Target, the lipoprotein-releasing system ATP-binding protein LolD from Bacteroidota: MIQIKALEYSYSDHKIFQFPDFTCLASQVLLLTGNSGVGKTTLLHLLGGMLLPRSGEILIDNYALQSLSESERDRFRGKYIGVVLQQNYFIESFNVLENVLTASYFGKGKTDIIRAKEILKYLGLEDYIYKKTYELSIGQQQRVSIARALINRPKVVLADEPTSSLDDENTMIVANLLESIAKEYQTAMIVVTHDVRLKERFQNQIRLI

Starting design, a 74-residue minibinder: SRFERLFRKLKRVLVRALRRFLASGDDSEEAWDEMVREAKRALLREYGIDLSERDVDYLANLVGFFAFFFEYTR

Predicted structure:
């Protein structure tokens, strides 16, 4: 579960962003929507423990993220927060398994090969774990990115525009997969998007103004 | 394990290169690409790790995001 309350942020002495209160439960998908410049990326970075709020609270289960030191937030992020980036950043010289394991190392400082293989099996990629990512379809590559986000047993997954470069068919595949993943792994799934195809698919939405 | 040793070396070089890039105040595409090429050269020279420029670029974004709250968009 992730919850925010009275959350505010500002860059230096510029505009103050005020965010609506919300809760995303484990196994739920919540869309964060809004026009460019309303603070979607800022909110994403606050939820990821990358920025410290000016005031207010970010609660992930029993942890008050805003009360942690910078080093504690870095460890917390690596341990409990998974991220799906807008672009698929794969290292071409690494196979599928190795690309998934990068998040284990950068997040926890160690790897979990057994879990990586279990997640890849769940995502239908068991037979592809030693292939290079450029040998995979676009939909399969997106599943590798999702596996990378799940490897550290996150409580929260943050997805930043996960469908913006996809055609309608692949968008719906990703949307259904995100919902299935949230349920199977009991994660709170927060999706930052302006994609109308996702807004029509998911009921739980918060519009930033 | 050997992955952990490899990733430690990658992280060390990339964090160093990204710190210099961020401290320079120059966010141009040329400055980013030069940081990537310098990191690539450092990986080879210091650790014998030979990665393509594209792989180093993508690794820099992954490390940048996890270490510095930074993603470079072109």
């Amino acid at each position: 579960m992730i919850q925010i309350k009275a959350l505010e942020y500002s860059y230096s002495d510029h505009k103050i962003f005020q965010f609506p209160d919300f809760t995303c439960l484990a196994s739920q998908v919540l869309l964060l929507t809004g026009n460019s410049g309303v603070g979607k990326t800022t909110l994403l970075h606050l939820l990821g423990g990358m920025l410290l709020p000016r005031s207010g609270e970010i609660l992930i289960d029993n942890y008050a993220l805003q009360s942690l030191s910078e080093s504690e937030r870095d460890r917390f992020r690596g341990k409990y927060i998974g991220v799906v980036l807008q672009q698929n950043y794969f290292i071409e010289s690494f196979n599928v398994l190795e690309n998934v394991l990068t998040a284990s190392y950068f997040g926890k400082g160690k790897t979990d090969i057994i879990r990586a293989k279990e997640i890849l099996k769940y995502l239908g990629l068991e037979d592809y774990i030693y292939k290079k990512t450029y040998e995979l379809s676009i939909g399969q590559q997106q599943r590798v990115s999702i596996a990378r986000a799940l490897i550290n047993r996150p409580k929260v997954v943050l997805a930043d525009e996960p469908t913006s470069s996809l055609d309608d068919e692949n968008t719906m595949i990703v949307a259904n997969l995100l919902e299935s993943i949230a349920k199977e792994y009991q994660t709170a799934m927060i999706v930052v998007t302006h994609d109308v195809r996702l807004k029509e698919r998911f009921q739980n939405q918060i519009r930033l103004i | 394990s050997r992955f952990e040793r490899l990733f430690r070396k990658l992280k060390r070089v990339l964090v160093r290169a990204l710190r210099r890039f961020l401290a320079s105040g120059d966010d141009s595409e040329e400055a980013w690409d030069e940081m990537v090429r310098e990191a690539k050269r450092a990986l080879l020279r210091e650790y014998g790790i030979d990665l393509s420029e594209r792989d180093v670029d993508y690794l820099a974004n992954l490390v940048g995001f996890f270490a510095f709250f930074f993603e470079y968009t072109r």

The site on LolD includes a loop bearing Tyr89, Phe90, Ile91, Glu92, Ser93 and Phe94, and a helix bearing Thr102, Tyr105 and Phe106. It also takes in Met50, Asp74, Arg77, Lys110 and Thr111. All structures, and the effect of every substitution, are inferred by computation rather than measured. The starting design, which cannot be placed reliably on the target, is the first running best.

Step 1. Is p.Lys11Gln with p.Leu62Tyr favourable or unfavourable for binding?

Result: Neither; the pair looks neutral in the prediction. Binder helix 1 loses a positive charge and helix 3 gains an aromatic ring, but the placement remains uncertain. Neither substitution is kept.

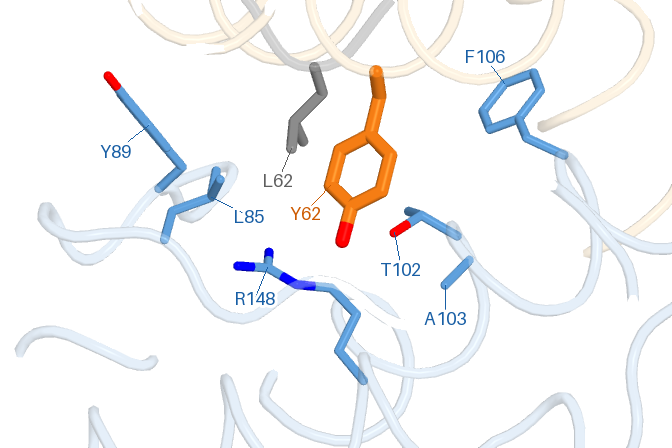
Binder p.Leu62Tyr with target Tyr89, Thr102 and Phe106, showing the old side chain in gray, the new in orange and target residues in blue. These views use one predicted model apiece and draw its polar contacts as dashes; the discussion ignores those that don't recur across predictions.

Step 2. Compared with the running best, does the version with p.Val15Ile and p.Leu62Met have improved binding?

Result: No, predicted binding is on a par. Flexible Met62, in binder helix 3, rests against target Thr102 and Phe106, while Ile15, in binder helix 1, finds no consistent partner. The methionine contacts bring no evident advantage, and the pair is set aside.

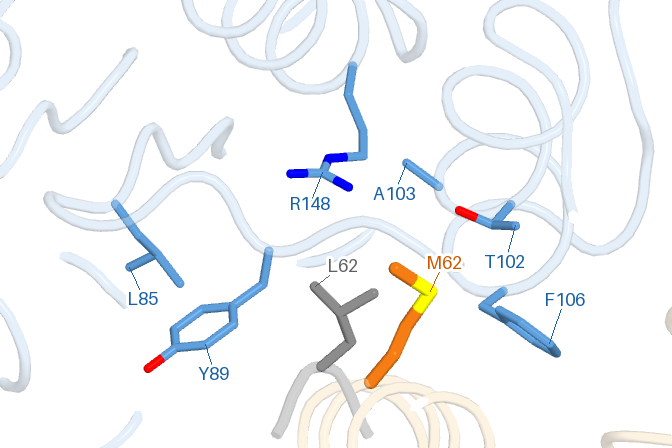
Binder p.Leu62Met with target Tyr89, Thr102 and Phe106.

Step 3. Does p.Lys11Phe retain, exceed or fall short of the binding of the running best?

Result: It is predicted to fall short. A flexible, charged side chain in binder helix 1 becomes a rigid, nonpolar ring. Neither version has a dependable placement, so contacts cannot explain the loss.

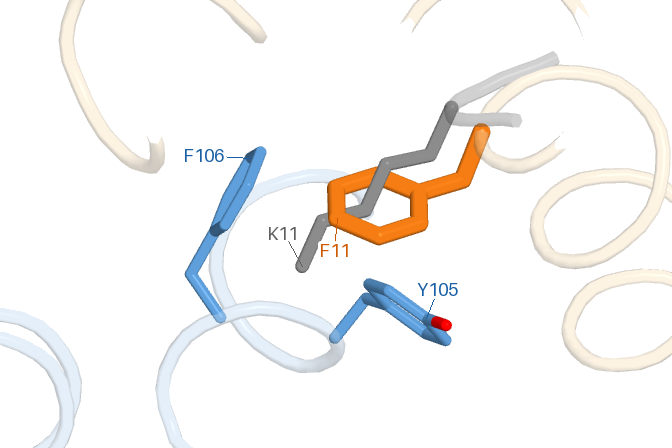
Binder p.Lys11Phe with target Tyr105 and Phe106.

Step 4. Does p.Phe66Lys push the binder's affinity up or down?

Result: Down, as modelled. Binder helix 3 trades an aromatic ring for a positive charge. Losing a broad packing surface may be the cost, though the binding geometry is unresolved.

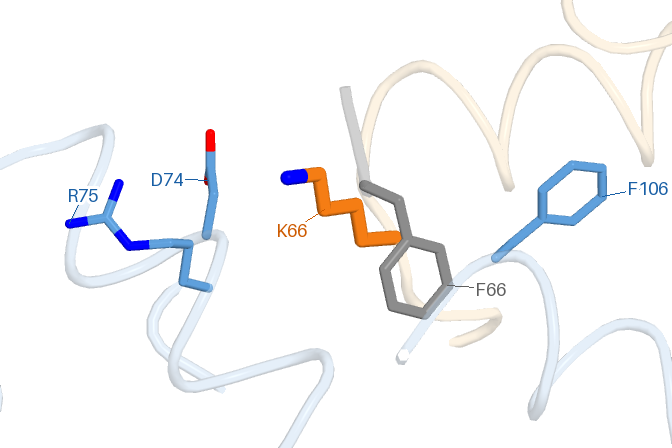
Binder p.Phe66Lys with target Asp74, Arg75 and Phe106, the old binder superimposed on the new pose.

Step 5. How do p.Asp55Leu and p.Val63Leu together change affinity for the target?

Result: They probably lower it, according to the prediction. Binder helix 3 loses a carboxylate able to accept hydrogen bonds and gains nonpolar bulk at both positions. The two effects cannot be separated.

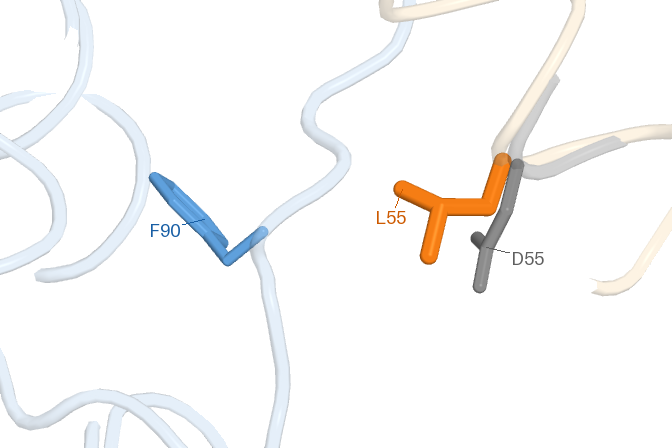
Binder p.Asp55Leu with target Phe90, the old binder superimposed on the new pose.

Step 6. Is the binder worse than the running best after p.Leu59Val?

Result: Yes, it is expected to bind worse. Valine is shorter than leucine and less suited to a helix. Either could matter in binder helix 3, but there are no trustworthy contacts to consult.

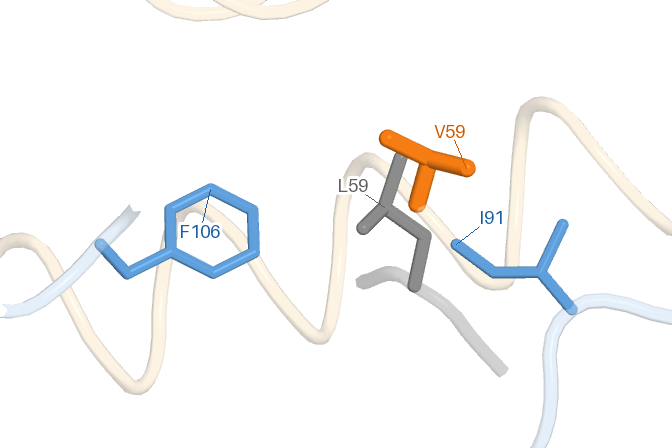
Binder p.Leu59Val with target Ile91 and Phe106.

Step 7. Is p.Leu6Ser with p.Asn61Glu favourable or unfavourable for binding?

Result: Unfavourable, as computed. Binder helix 1 exchanges a hydrophobic side chain for a small polar one, and helix 3 acquires a negative charge. Either substitution, or both, could be responsible.

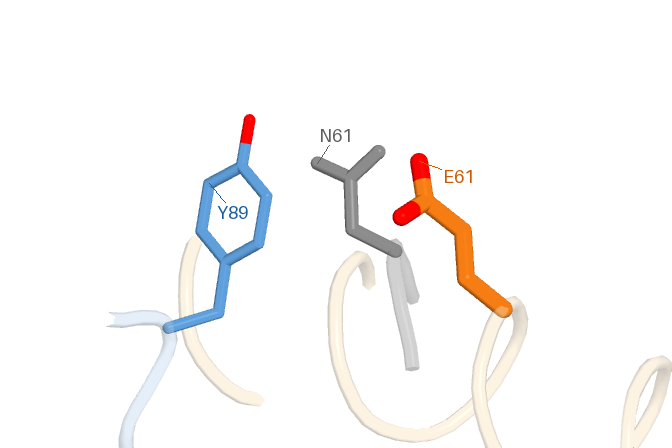
Binder p.Asn61Glu with target Tyr89.

Step 8. Compared with the running best, does the p.Leu6Ala version have improved binding?

Result: No, predicted binding declines. Alanine suits helices well, so the loss in binder helix 1 may reflect missing hydrophobic bulk. That would also fit the serine variant, although neither docks convincingly.

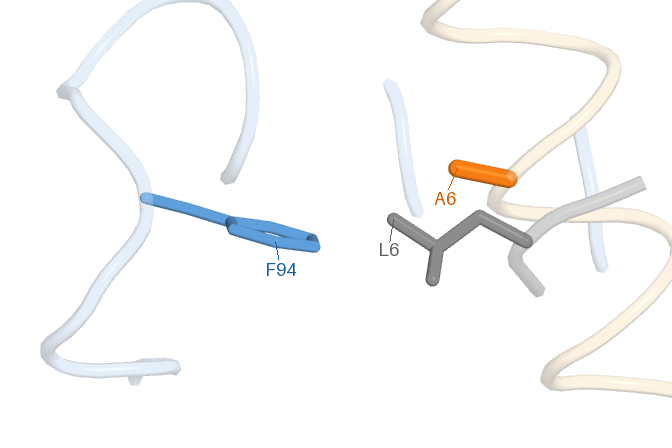
Binder p.Leu6Ala with target Phe94.

Step 9. Does p.Glu4Tyr retain, exceed or fall short of the binding of the running best?

Result: It falls short in the prediction. An acidic residue near the start of binder helix 1 gives way to a neutral aromatic one. The complex is too uncertain to show why this hurts.

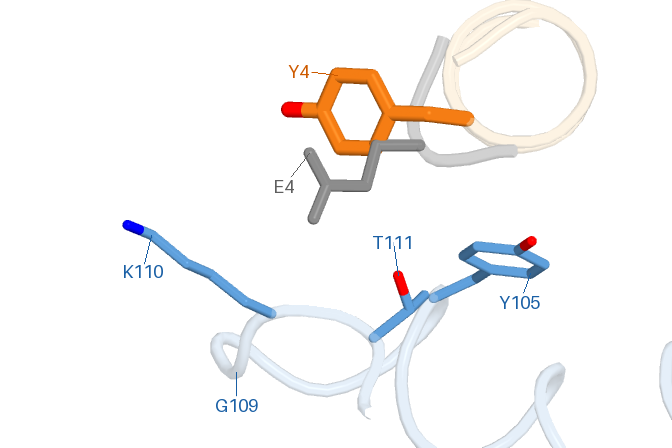
Binder p.Glu4Tyr with target Tyr105, Lys110 and Thr111.

Step 10. Does p.Glu4Phe push the binder's affinity up or down?

Result: Down, by prediction. Rings with and without a hydroxyl both lose here, suggesting that binder position 4 benefits from the charge or flexibility of glutamate.

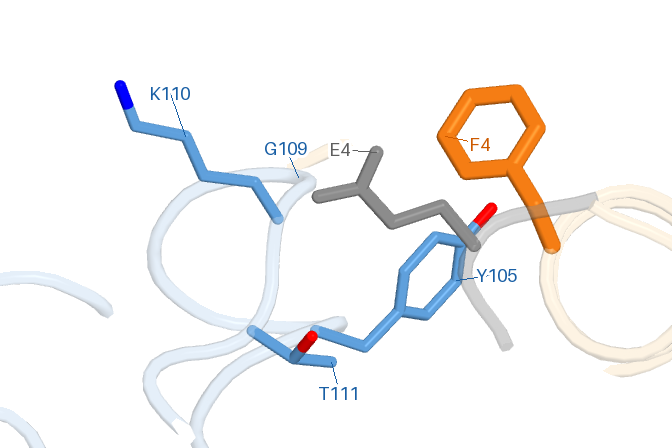
Binder p.Glu4Phe with target Tyr105, Lys110 and Thr111.

Step 11. How does p.Leu59Trp change affinity for the target?

Result: It probably lowers it, as modelled. Both smaller valine and much larger tryptophan fare worse at this position in binder helix 3. Leucine's size and shape may suit it, though no reliable contacts confirm this.

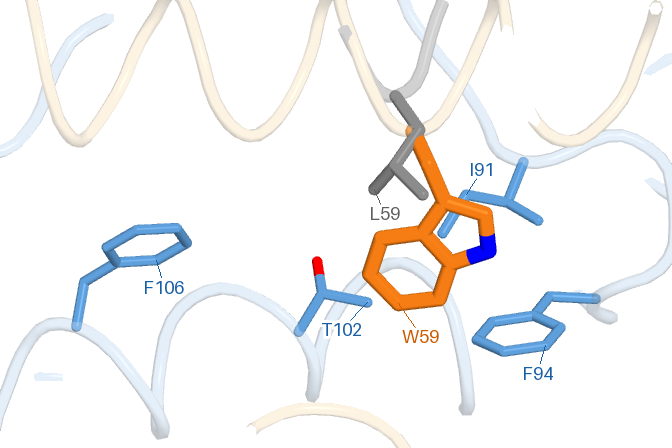
Binder p.Leu59Trp with target Ile91, Phe94, Thr102 and Phe106.

Step 12. Is the binder worse than the running best after p.Leu51Phe?

Result: Yes, its computed binding is worse. The substitution puts a larger, flatter side chain in a binder loop. With the placement still unsettled, the cause is unclear.

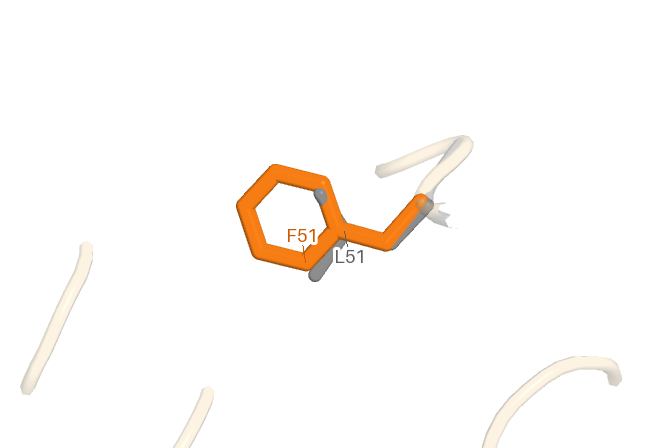
Binder p.Leu51Phe, the old binder superimposed on the new pose, with no target residue near enough to draw.

Step 13. Is p.Asp55Arg with p.Phe66Val favourable or unfavourable for binding?

Result: It is predicted to be unfavourable. Binder helix 3 undergoes a charge reversal and loses a ring. This echoes steps 4 and 5 without isolating either substitution. The starting design remains the running best.

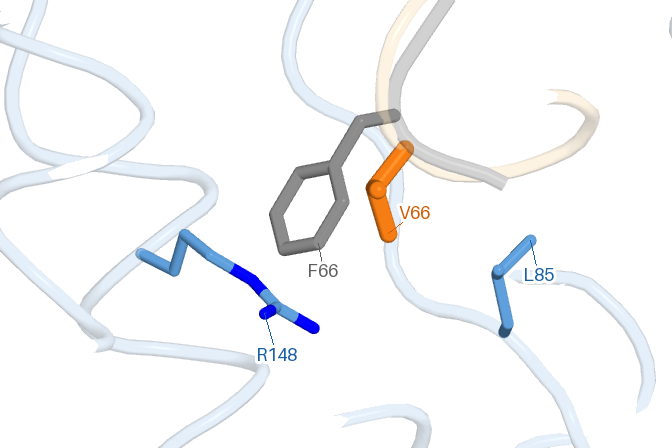
Binder p.Phe66Val with target Leu85 and Arg148, the old binder superimposed on the new pose.

Step 14. Compared with the running best, does the version with p.Phe7Leu and p.Phe66Tyr have improved binding?

Result: Yes, predicted binding improves greatly, and both substitutions enter the running best. The previously unsettled binder now has defined contacts. Leu7, in binder helix 1, nestles among target Phe94, Thr102, Tyr105 and Phe106. Tyr66, in binder helix 3, lies against target Ala103, Phe106 and Gly107.

Leucine may fit among the target's rings more easily than phenylalanine does, while tyrosine keeps an aromatic face and adds a polar tip that tolerates water. Because they arrive together, neither can take the credit alone.

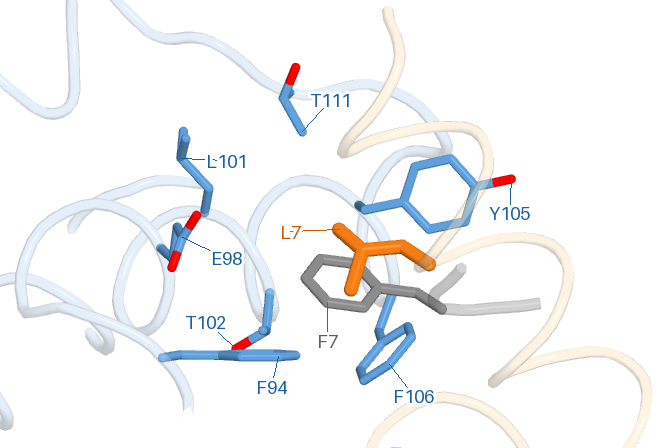
Binder p.Phe7Leu with target Phe94, Thr102, Tyr105 and Phe106.

Step 15. Does p.Tyr58Asn retain, exceed or fall short of the binding of the running best?

Result: It is predicted to exceed it and is carried forward. In binder helix 3, Tyr58 leans on target Tyr89. Asn58 preserves that contact and adds a hydrogen bond to the backbone of target Phe90. A short amide is well suited to pairing with a loop's backbone, which may outweigh the accompanying loss of a hydrogen bond between binder Glu71 and target Tyr89.

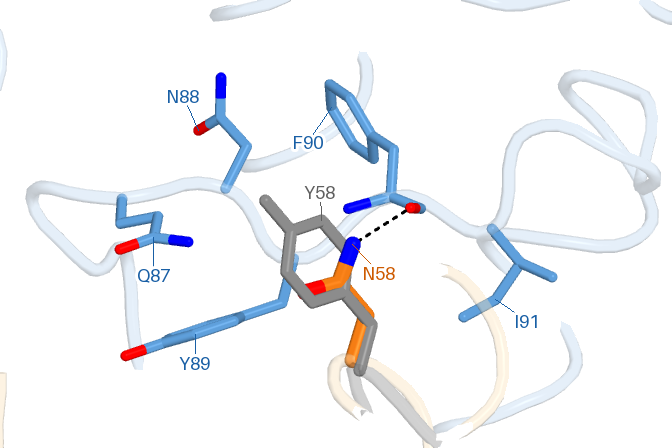
Binder p.Tyr58Asn with target Tyr89, Phe90 and Ile91.

Step 16. Does p.Phe69Gly push the binder's affinity up or down?

Result: Up, as modelled, and the substitution is kept. In a binder loop, Phe69 contacts target Gly49, Met50, Asp74 and Arg77, and its backbone hydrogen-bonds to Asp74. Gly69 only grazes the last three, so local contacts do not explain the gain.

Elsewhere, binder Tyr66 gains a hydrogen bond from its backbone to target Arg77 and a contact with target Gly78, while binder Glu4 now meets target Lys110. Removing the ring or freeing the backbone may let the helices seat better.

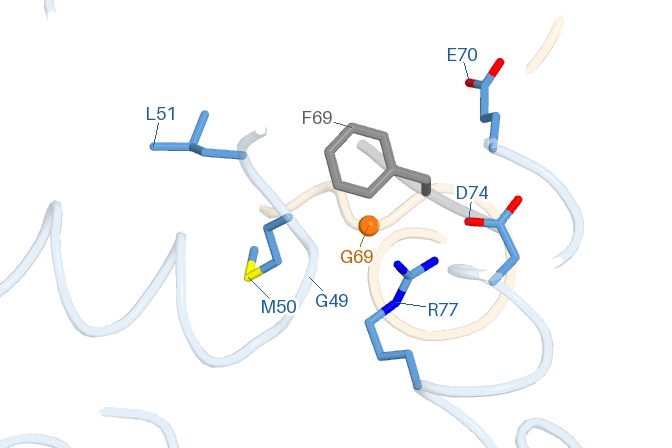
Binder p.Phe69Gly with target Gly49, Met50, Asp74 and Arg77.

The overall best carries p.Phe7Leu, p.Tyr58Asn, p.Phe66Tyr and p.Phe69Gly. It has a confidently modelled interface and is predicted to bind far better than the start.

Final design: SRFERLLRKLKRVLVRALRRFLASGDDSEEAWDEMVREAKRALLREYGIDLSERDVDNLANLVGFYAFGFEYTR

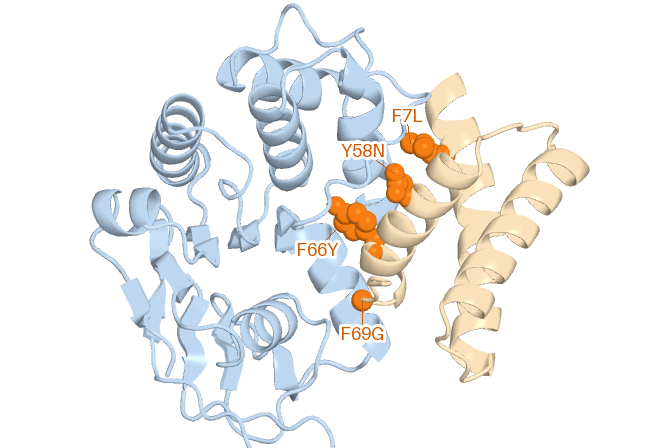
The whole final complex, with the target pale blue, the binder pale orange and side chains that differ from the start as orange spheres.

The predictions favour a binder that covers the target's aromatic residues with two helices. Binder Leu7, Lys11, Leu59, Leu62, Val63 and Tyr66 gather around target Phe106, and binder Phe3, Leu6 and Leu7 cover target Phe94. Binder Phe65 extends the packing to target Met50, Arg77 and Val83. Among the variants tried, the preference is for leucine at binder positions 6 and 59, and for Leu7 paired with Tyr66.

Around this core, the predictions favour polar side chains that reach the target's backbone: binder Glu4 to target Thr111, binder Asp55 to target Glu92 and Ser93, and binder Asn58 to target Phe90. Binder Arg54 adds a salt bridge to target Glu92, and binder Glu71 again hydrogen-bonds to target Tyr89. On the binder, the predictions argue against rings at position 4, phenylalanine at 11 or 51, shrinking Leu6, resizing Leu59 and removing the ring at 66. At position 69, they favour glycine over bulky phenylalanine.